The binder covers a largely hydrophobic patch on the small ribosomal subunit protein eS24, where a short helix lies beside a loop and charged side chains line the rim. The structures are models, so every effect on binding described here is a prediction, not a measurement.

Target sequence: MGIKMLEKLSESRNDVIGRSELILVADVDGGTPSRGETIKAVSELLKIDTNRLALVRIKPSFGSSKTLINVRVYDTPEALLIFEPRYRLIRQGLLEPKKEKGRAAS

Starting binder: DIILRKFEKLYEKLKKDPESAMKDIIEFAREYPPKGGDAEAYEMLLRFLEFARKNGKLTESQYRELIRKIEALQ

Co-folded model of the target and the binder:
């Protein structure tokens, strides 16, 4: 795994929706980590199942081993399914793509 | 995403001013009808309303009134 260190830098809370927005910093070997590696590391750091996490952004710093990570933590998996876009849910394996649209066999 | 931002604001407004939020929900349904427009947005609205009911942001009576009015627009 390319992530050597992962720390929370900041947190902001929306109590009405039941969501926290976090900025994390990672120290990374060998380039930008994959989204799957990143979500797993965040889940382990926070001790929160991936069905409550939305990975918003991975932003590497050129010339540095540091990477900034924007993640949203929902209080419930249901809230994540309501307030996150389908493409993000699909990319994270939390929702299946619809079979007939844009996925016609070619 | 514009629609998801609208849902966030509606959810916040349901806490502060439920009657005004209910009017806004009806206007959303007029803007995004299932047959003349974006069926996905309409389906998202229905799931959002059920979520709001389950989490105490809409009473059962308010939820039923909204569903009745939204279906009458069809």
């Amino acid at each position: 795994m390319g992530i050597k260190m992962l720390e929370k830098l900041s947190e902001s809370r929306n109590d009405v929706i039941g969501r926290s927005e976090l900025i994390l910093v990672a120290d990374v070997d060998g380039g930008t980590p994959s989204r799957g590696e990143t979500i797993k590391a965040v889940s382990e750091l926070l001790k929160i199942d991936t069905n409550r996490l939305a990975l918003v952004r991975i932003k590497p710093s050129f010339g540095s081993s540091k990477t900034l990570i924007n993640v949203r933590v929902y209080d419930t998996p249901e809230a994540l399914l309501i307030f996150e876009p389908r493409y993000r849910l699909i990319r994270q394996g939390l929702l299946e793509p619809k079979k007939e649209k844009g996925r016609a066999a070619s | 995403d514009i629609i998801l931002r609208k849902f966030e604001k509606l959810y916040e407004k349901l806490k502060k001013d439920p009657e005004s939020a209910m009017k806004d929900i009806i206007e959303f349904a007029r803007e995004y009808p299932p047959k003349g427009g974006d069926a996905e947005a309409y389906e998202m609205l229905l799931r959002f309303l059920e979520f709001a009911r389950k989490n105490g942001k809409l009473t059962e009576s308010q939820y039923r009134e909204l569903i009745r009015k939204i279906e009458a627009l069809q």

At the outset, the binder's first helix lies against target V16, I17 and F83 to P85, while its third helix meets target E78, A79, I82 and F83. All mutations are in the binder, and each round builds on the best design so far.

The run opens with E8→D/E40→M. Binder E8 rests on target I17 and F83 and forms a salt bridge with target R19; E40 only grazes target R86. Predicted affinity is far lower, and no reliable pose emerges. The shorter aspartate may fill the site less well, though the methionine could also contribute.

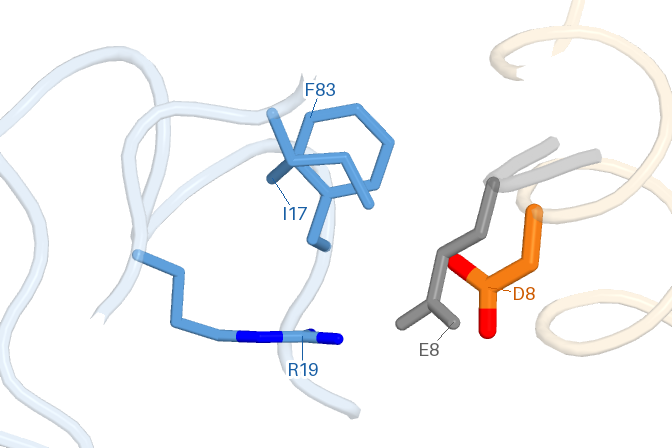
E8→D near target I17, R19 and F83, with the old side chain gray, the new one orange and target residues blue. Here and below, any dashes link polar atoms that lie close in one sampled model; a bond that most other predictions lack is treated as absent in the text.

Round two is F7→L/K57→R. F7 lies against target F83, and K57, in a loop, has no steady partner. The pair is predicted to improve binding and is carried forward. L7 hardly reaches that ring, but R57 hydrogen-bonds to the backbone of target V16. The arginine's longer reach plausibly explains the gain, although neither change is tested alone.

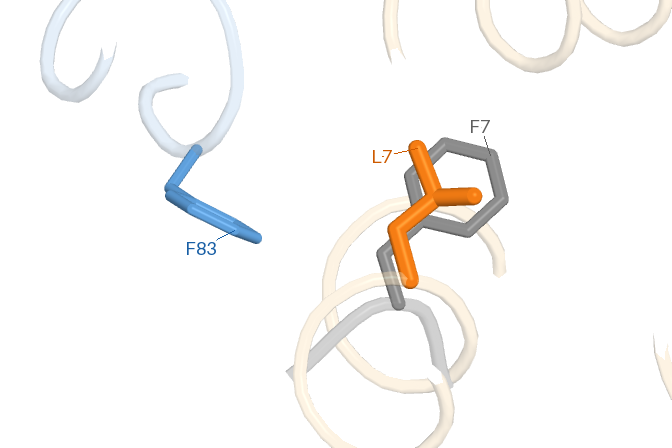
F7→L beside target F83.

Next, E8→T/E12→Q/R57→G alters the salt-bridging glutamate, a second glutamate lying on target V16 and I17, and the new backbone contact. This is a much poorer predicted binder, with no dependable pose. Giving up two polar anchors at once is a likely cause.

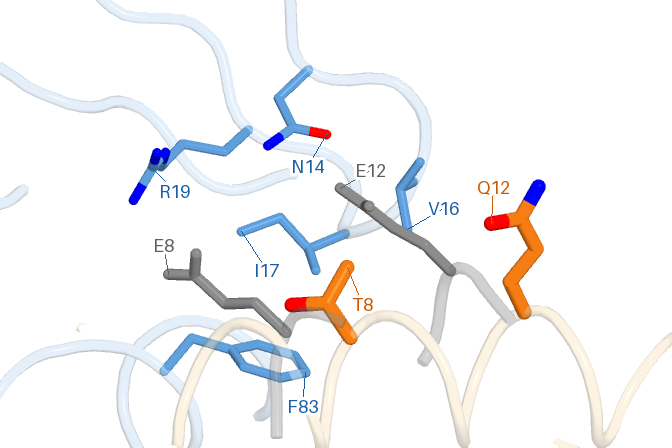
E8→T and E12→Q near target N14, V16, I17, R19 and F83.

In L4→Q/R57→L, the first leucine sits on target F83, E84 and P85, and the arginine holds the target V16 backbone. The combination is predicted to be strongly deleterious. Q4 keeps the same neighbors, but L57 loses contact, and a new salt bridge from binder E40 to target R86 does not compensate. A polar amide probably suits the ring surfaces poorly, and leucine's side chain cannot donate a hydrogen bond.

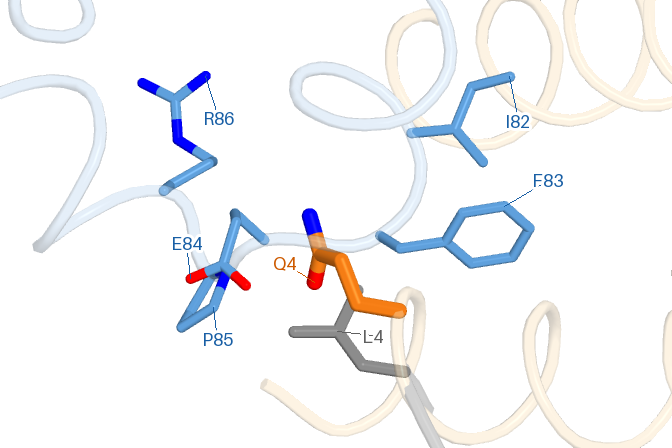
L4→Q against target F83, E84 and P85.

Round five, L4→F/E8→N/F48→M, changes three residues that all touch target F83. It is predicted to impair binding severely, and the model cannot place the binder with confidence. Asparagine lacks the charge to pair with target R19, but the three effects cannot be separated.

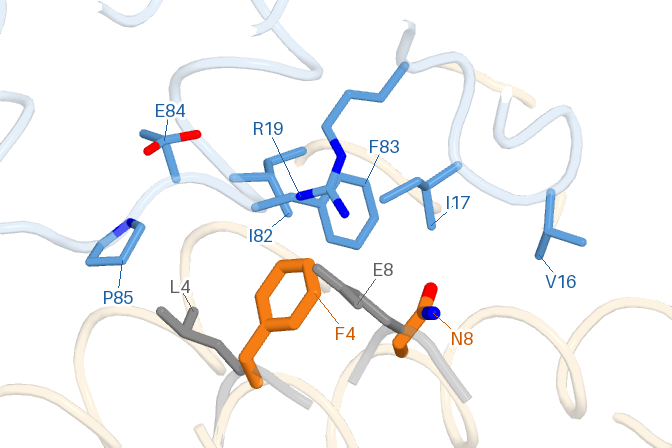
L4→F and E8→N near target I17, R19, F83 and P85.

Y11→S/K15→M/R47→A replaces a tyrosine lying on target I17 and F83, along with residues that brush target V16 and I82, respectively. Predicted affinity is lower. The binder shifts: S11 hydrogen-bonds to target N14, M15 meets target N14 and V16, and A47 settles on target I82, while binder E8 loses its packing. The tyrosine ring may have helped hold the original register.

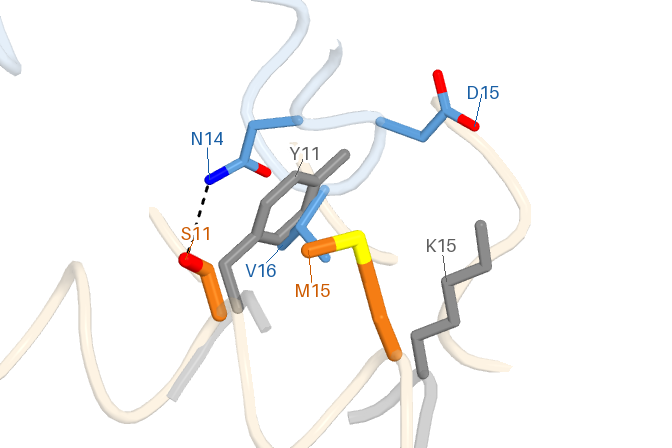
Y11→S and K15→M by target N14, D15 and V16, with the old binder laid onto the new pose.

With L4→K/F51→A, the residues replaced are the leucine on target F83 to P85 and a phenylalanine spanning target E78, A79, I82 and F83. The result is a far poorer predicted binder, lacking a credible pose. Both helices give up a hydrophobic side chain, which probably leaves too little to cover the patch.

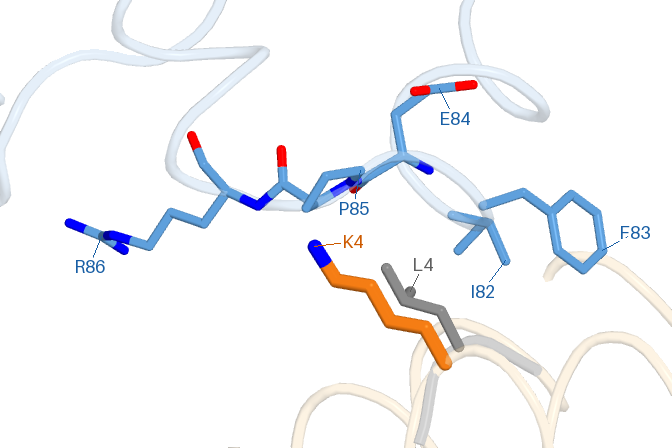
L4→K near target F83, E84 and P85.

Round eight tries E8→V/E12→T/F48→L, changing both glutamates that face the target loop and a phenylalanine on target F83. Predicted affinity falls steeply, and the pose is unresolved. Valine cannot form the salt bridge, and two β-branched residues may also weaken the binder's first helix.

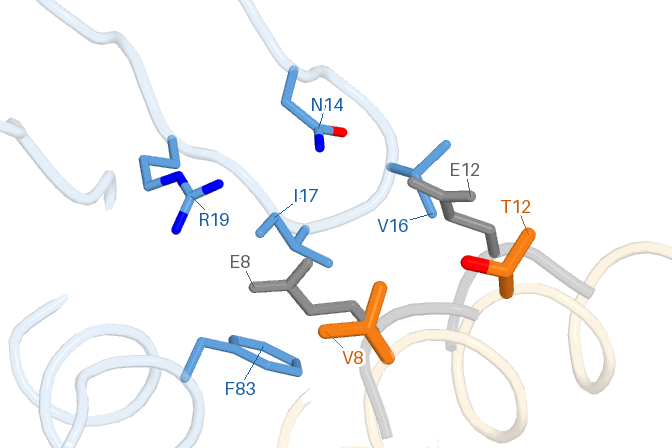
E8→V and E12→T near target V16, I17, R19 and F83.

Then comes E40→D/M44→R/F48→M. E40 skims target R86, M44 has no consistent contact, and F48 lies on target F83. The set is predicted to be beneficial and becomes the best design so far. R44 hydrogen-bonds to the backbone of target L81, I82 and E84; M48 and binder R47 lean on target I82; D40 stays peripheral. Carbonyls exposed at the end of a helix welcome a positive donor, so R44 is the likeliest contributor, though this round does not isolate it.

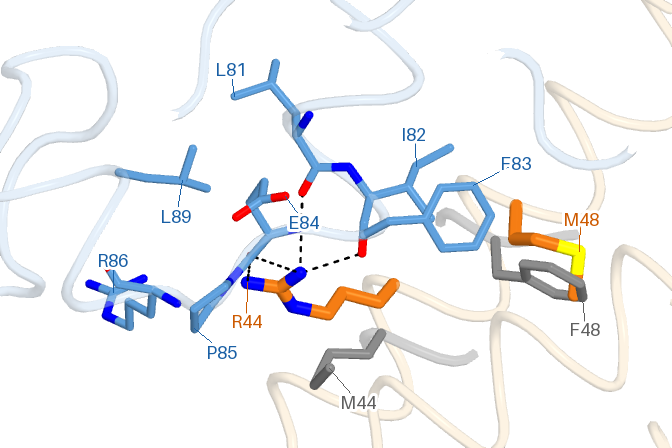
M44→R and F48→M beside target L81, I82, F83 and E84.

K15→A/R44→K trims a lysine that just reaches target V16 and swaps the arginine holding those three backbone groups. The change is predicted to be neutral and is not kept. K44 bonds to the same three residues, suggesting that either long, positive side chain serves, and A15 remains marginal.

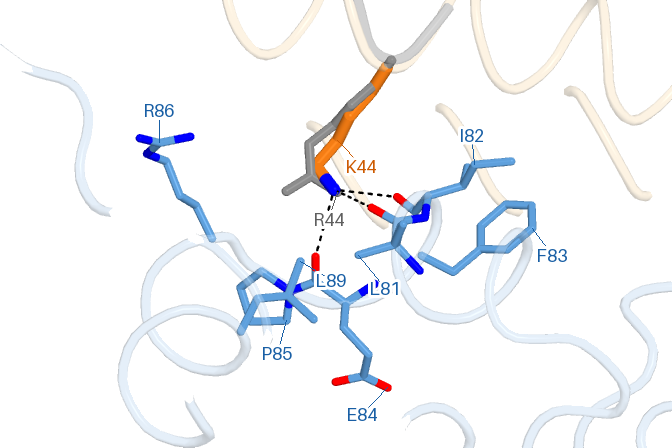
R44→K beside target L81, I82 and E84.

Round eleven pairs E8→D with R47→Q. E8 still touches target I17, R19 and F83, and R47 lies on target I82. These mutations are predicted to impair binding. Q47 keeps its contact and D8 keeps the salt bridge, but both D8 and binder L4 lose target F83. Glutamate's extra methylene therefore seems to supply packing that charge alone cannot replace.

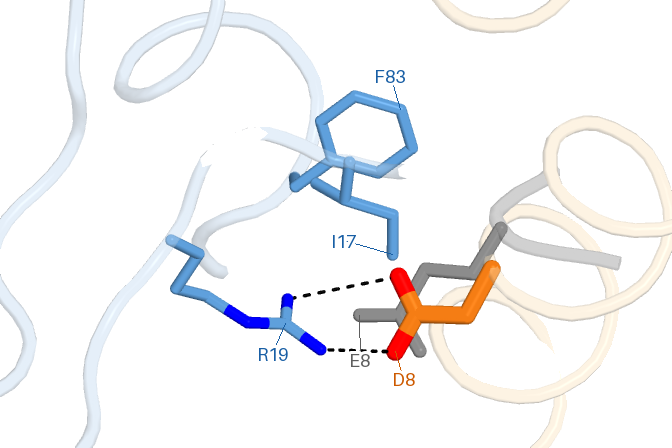
E8→D with target I17, R19 and F83.

L4→F/F51→Y/R57→Q changes the leucine on target F83 to P85, the ring on target E78, A79 and I82, and the arginine on target V16. Predicted affinity is much lower. Y51 keeps its neighbors, but F4 loses target F83, Q57 disengages, and binder R44 loses its bond to target L81. Extra bulk may unseat the helices just as the loop anchor disappears.

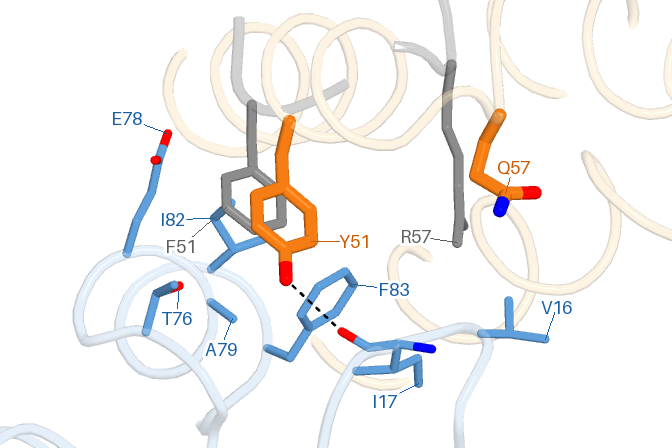
F51→Y and R57→Q near target V16, E78, A79 and I82.

F51→R/R57→A revisits that same ring and that same arginine. The variant is a poorer predicted binder. R51 gains a hydrogen bond to the backbone of target I17 but leaves target A79, and A57 has no steady partner. The new bond apparently cannot repay the lost anchor and hydrophobic cover.

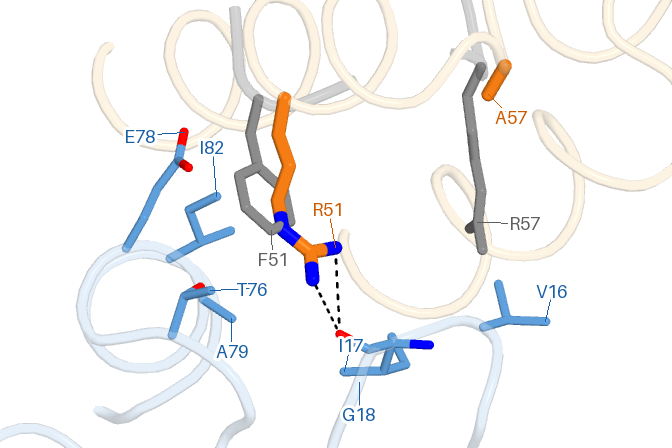
F51→R and R57→A near target V16, I17, E78, A79 and I82.

In round fourteen, L4→M/K54→R/R57→Q, the leucine on target F83 to P85 and the arginine on target V16 change alongside a lysine salt-bridged to target E78. The trio is predicted to be deleterious. R54 preserves the bridge and M4 retains target F83 and P85, but Q57 again finds no partner. Losing the arginine is a plausible cost, even though binder K15 now bonds to the target V16 backbone.

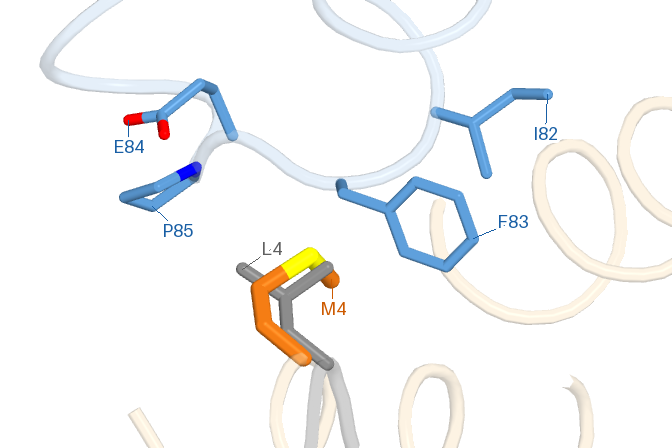
L4→M against target F83, E84 and P85.

L4→I/E12→Q/M48→Y alters that leucine again, the glutamate touching target N14, V16 and I17, and the methionine on target I82. Predicted affinity drops. I4 keeps its neighbors and Y48 adds target F83, but Q12 retains only target V16. Binder Y11 leaves target F83 and binder R57 releases target V16, so the larger ring may be displacing established contacts.

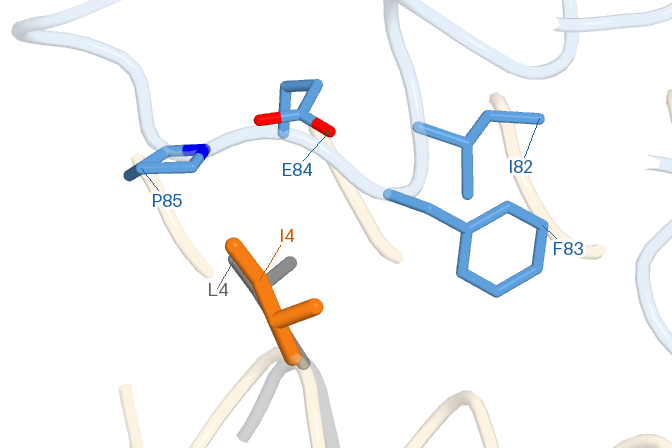
L4→I against target F83, E84 and P85.

Round sixteen is K16→R/P33→V/F51→L. Binder K16 and P33 have no steady target contact, while F51 lies on target E78, A79 and I82. The mutations are predicted to improve binding and are kept. L51 touches only target A79 and I82, and binder R47 gains target L81, though binder K54 loses its salt bridge. R16 and V33 stay off the interface. The contacts do not clearly explain the gain; leucine may fit more snugly, or removing a helical proline may steady the binder.

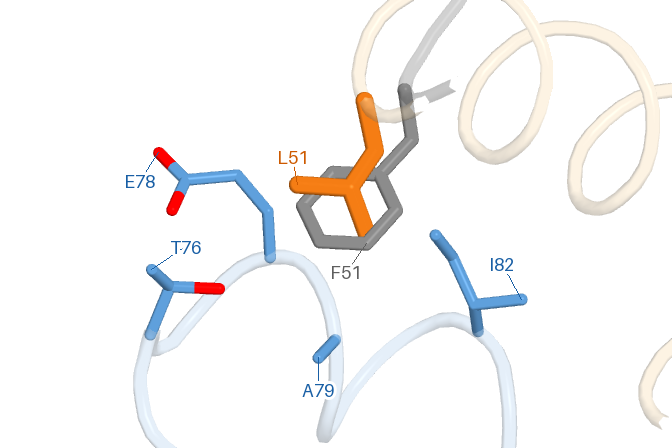
F51→L near target E78, A79 and I82.

This design is the best overall, a far better predicted binder than the start, with a confidently modeled interface. It carries F7→L/K16→R/P33→V/E40→D/M44→R/F48→M/F51→L/K57→R.

Final binder: DIILRKLEKLYEKLKRDPESAMKDIIEFAREYVPKGGDADAYERLLRMLELARKNGRLTESQYRELIRKIEALQ

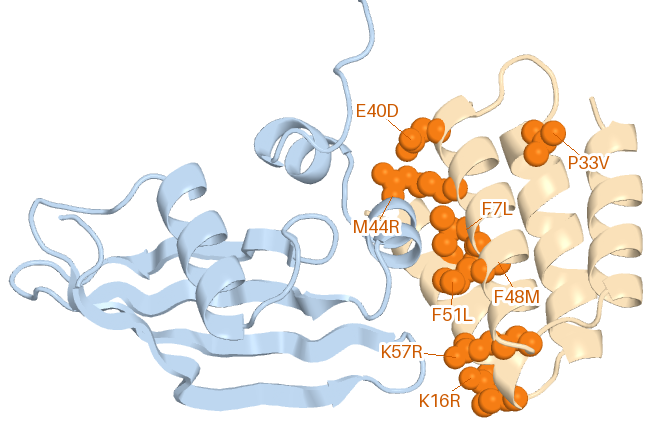
The final complex, with the target pale blue, the binder pale orange and side chains that differ from the start as orange spheres.

For this target, the predictions favor hydrophobic packing bordered by long polar anchors. On the binder's first helix, L4 covers target F83 and P85, Y11 covers target I17 and F83, and E12 lies along target V16 and I17. Binder E8 appears to need both length and negative charge, to pack while pairing with target R19. On the third helix, R47, M48 and L51 surround target I82, with flexible, nonaromatic side chains working well at 48 and 51. Arginine or lysine at binder position 44 engages the backbone of target L81, I82 and E84, and arginine at 57 holds that of target V16.

The predictions argue against shortening or neutralizing binder E8, placing polar or aromatic residues at 4, shrinking Y11, cutting 51 down to alanine, or giving up R57. Because these mutations always came in groups, the overall pattern is firmer than the verdict on any single one.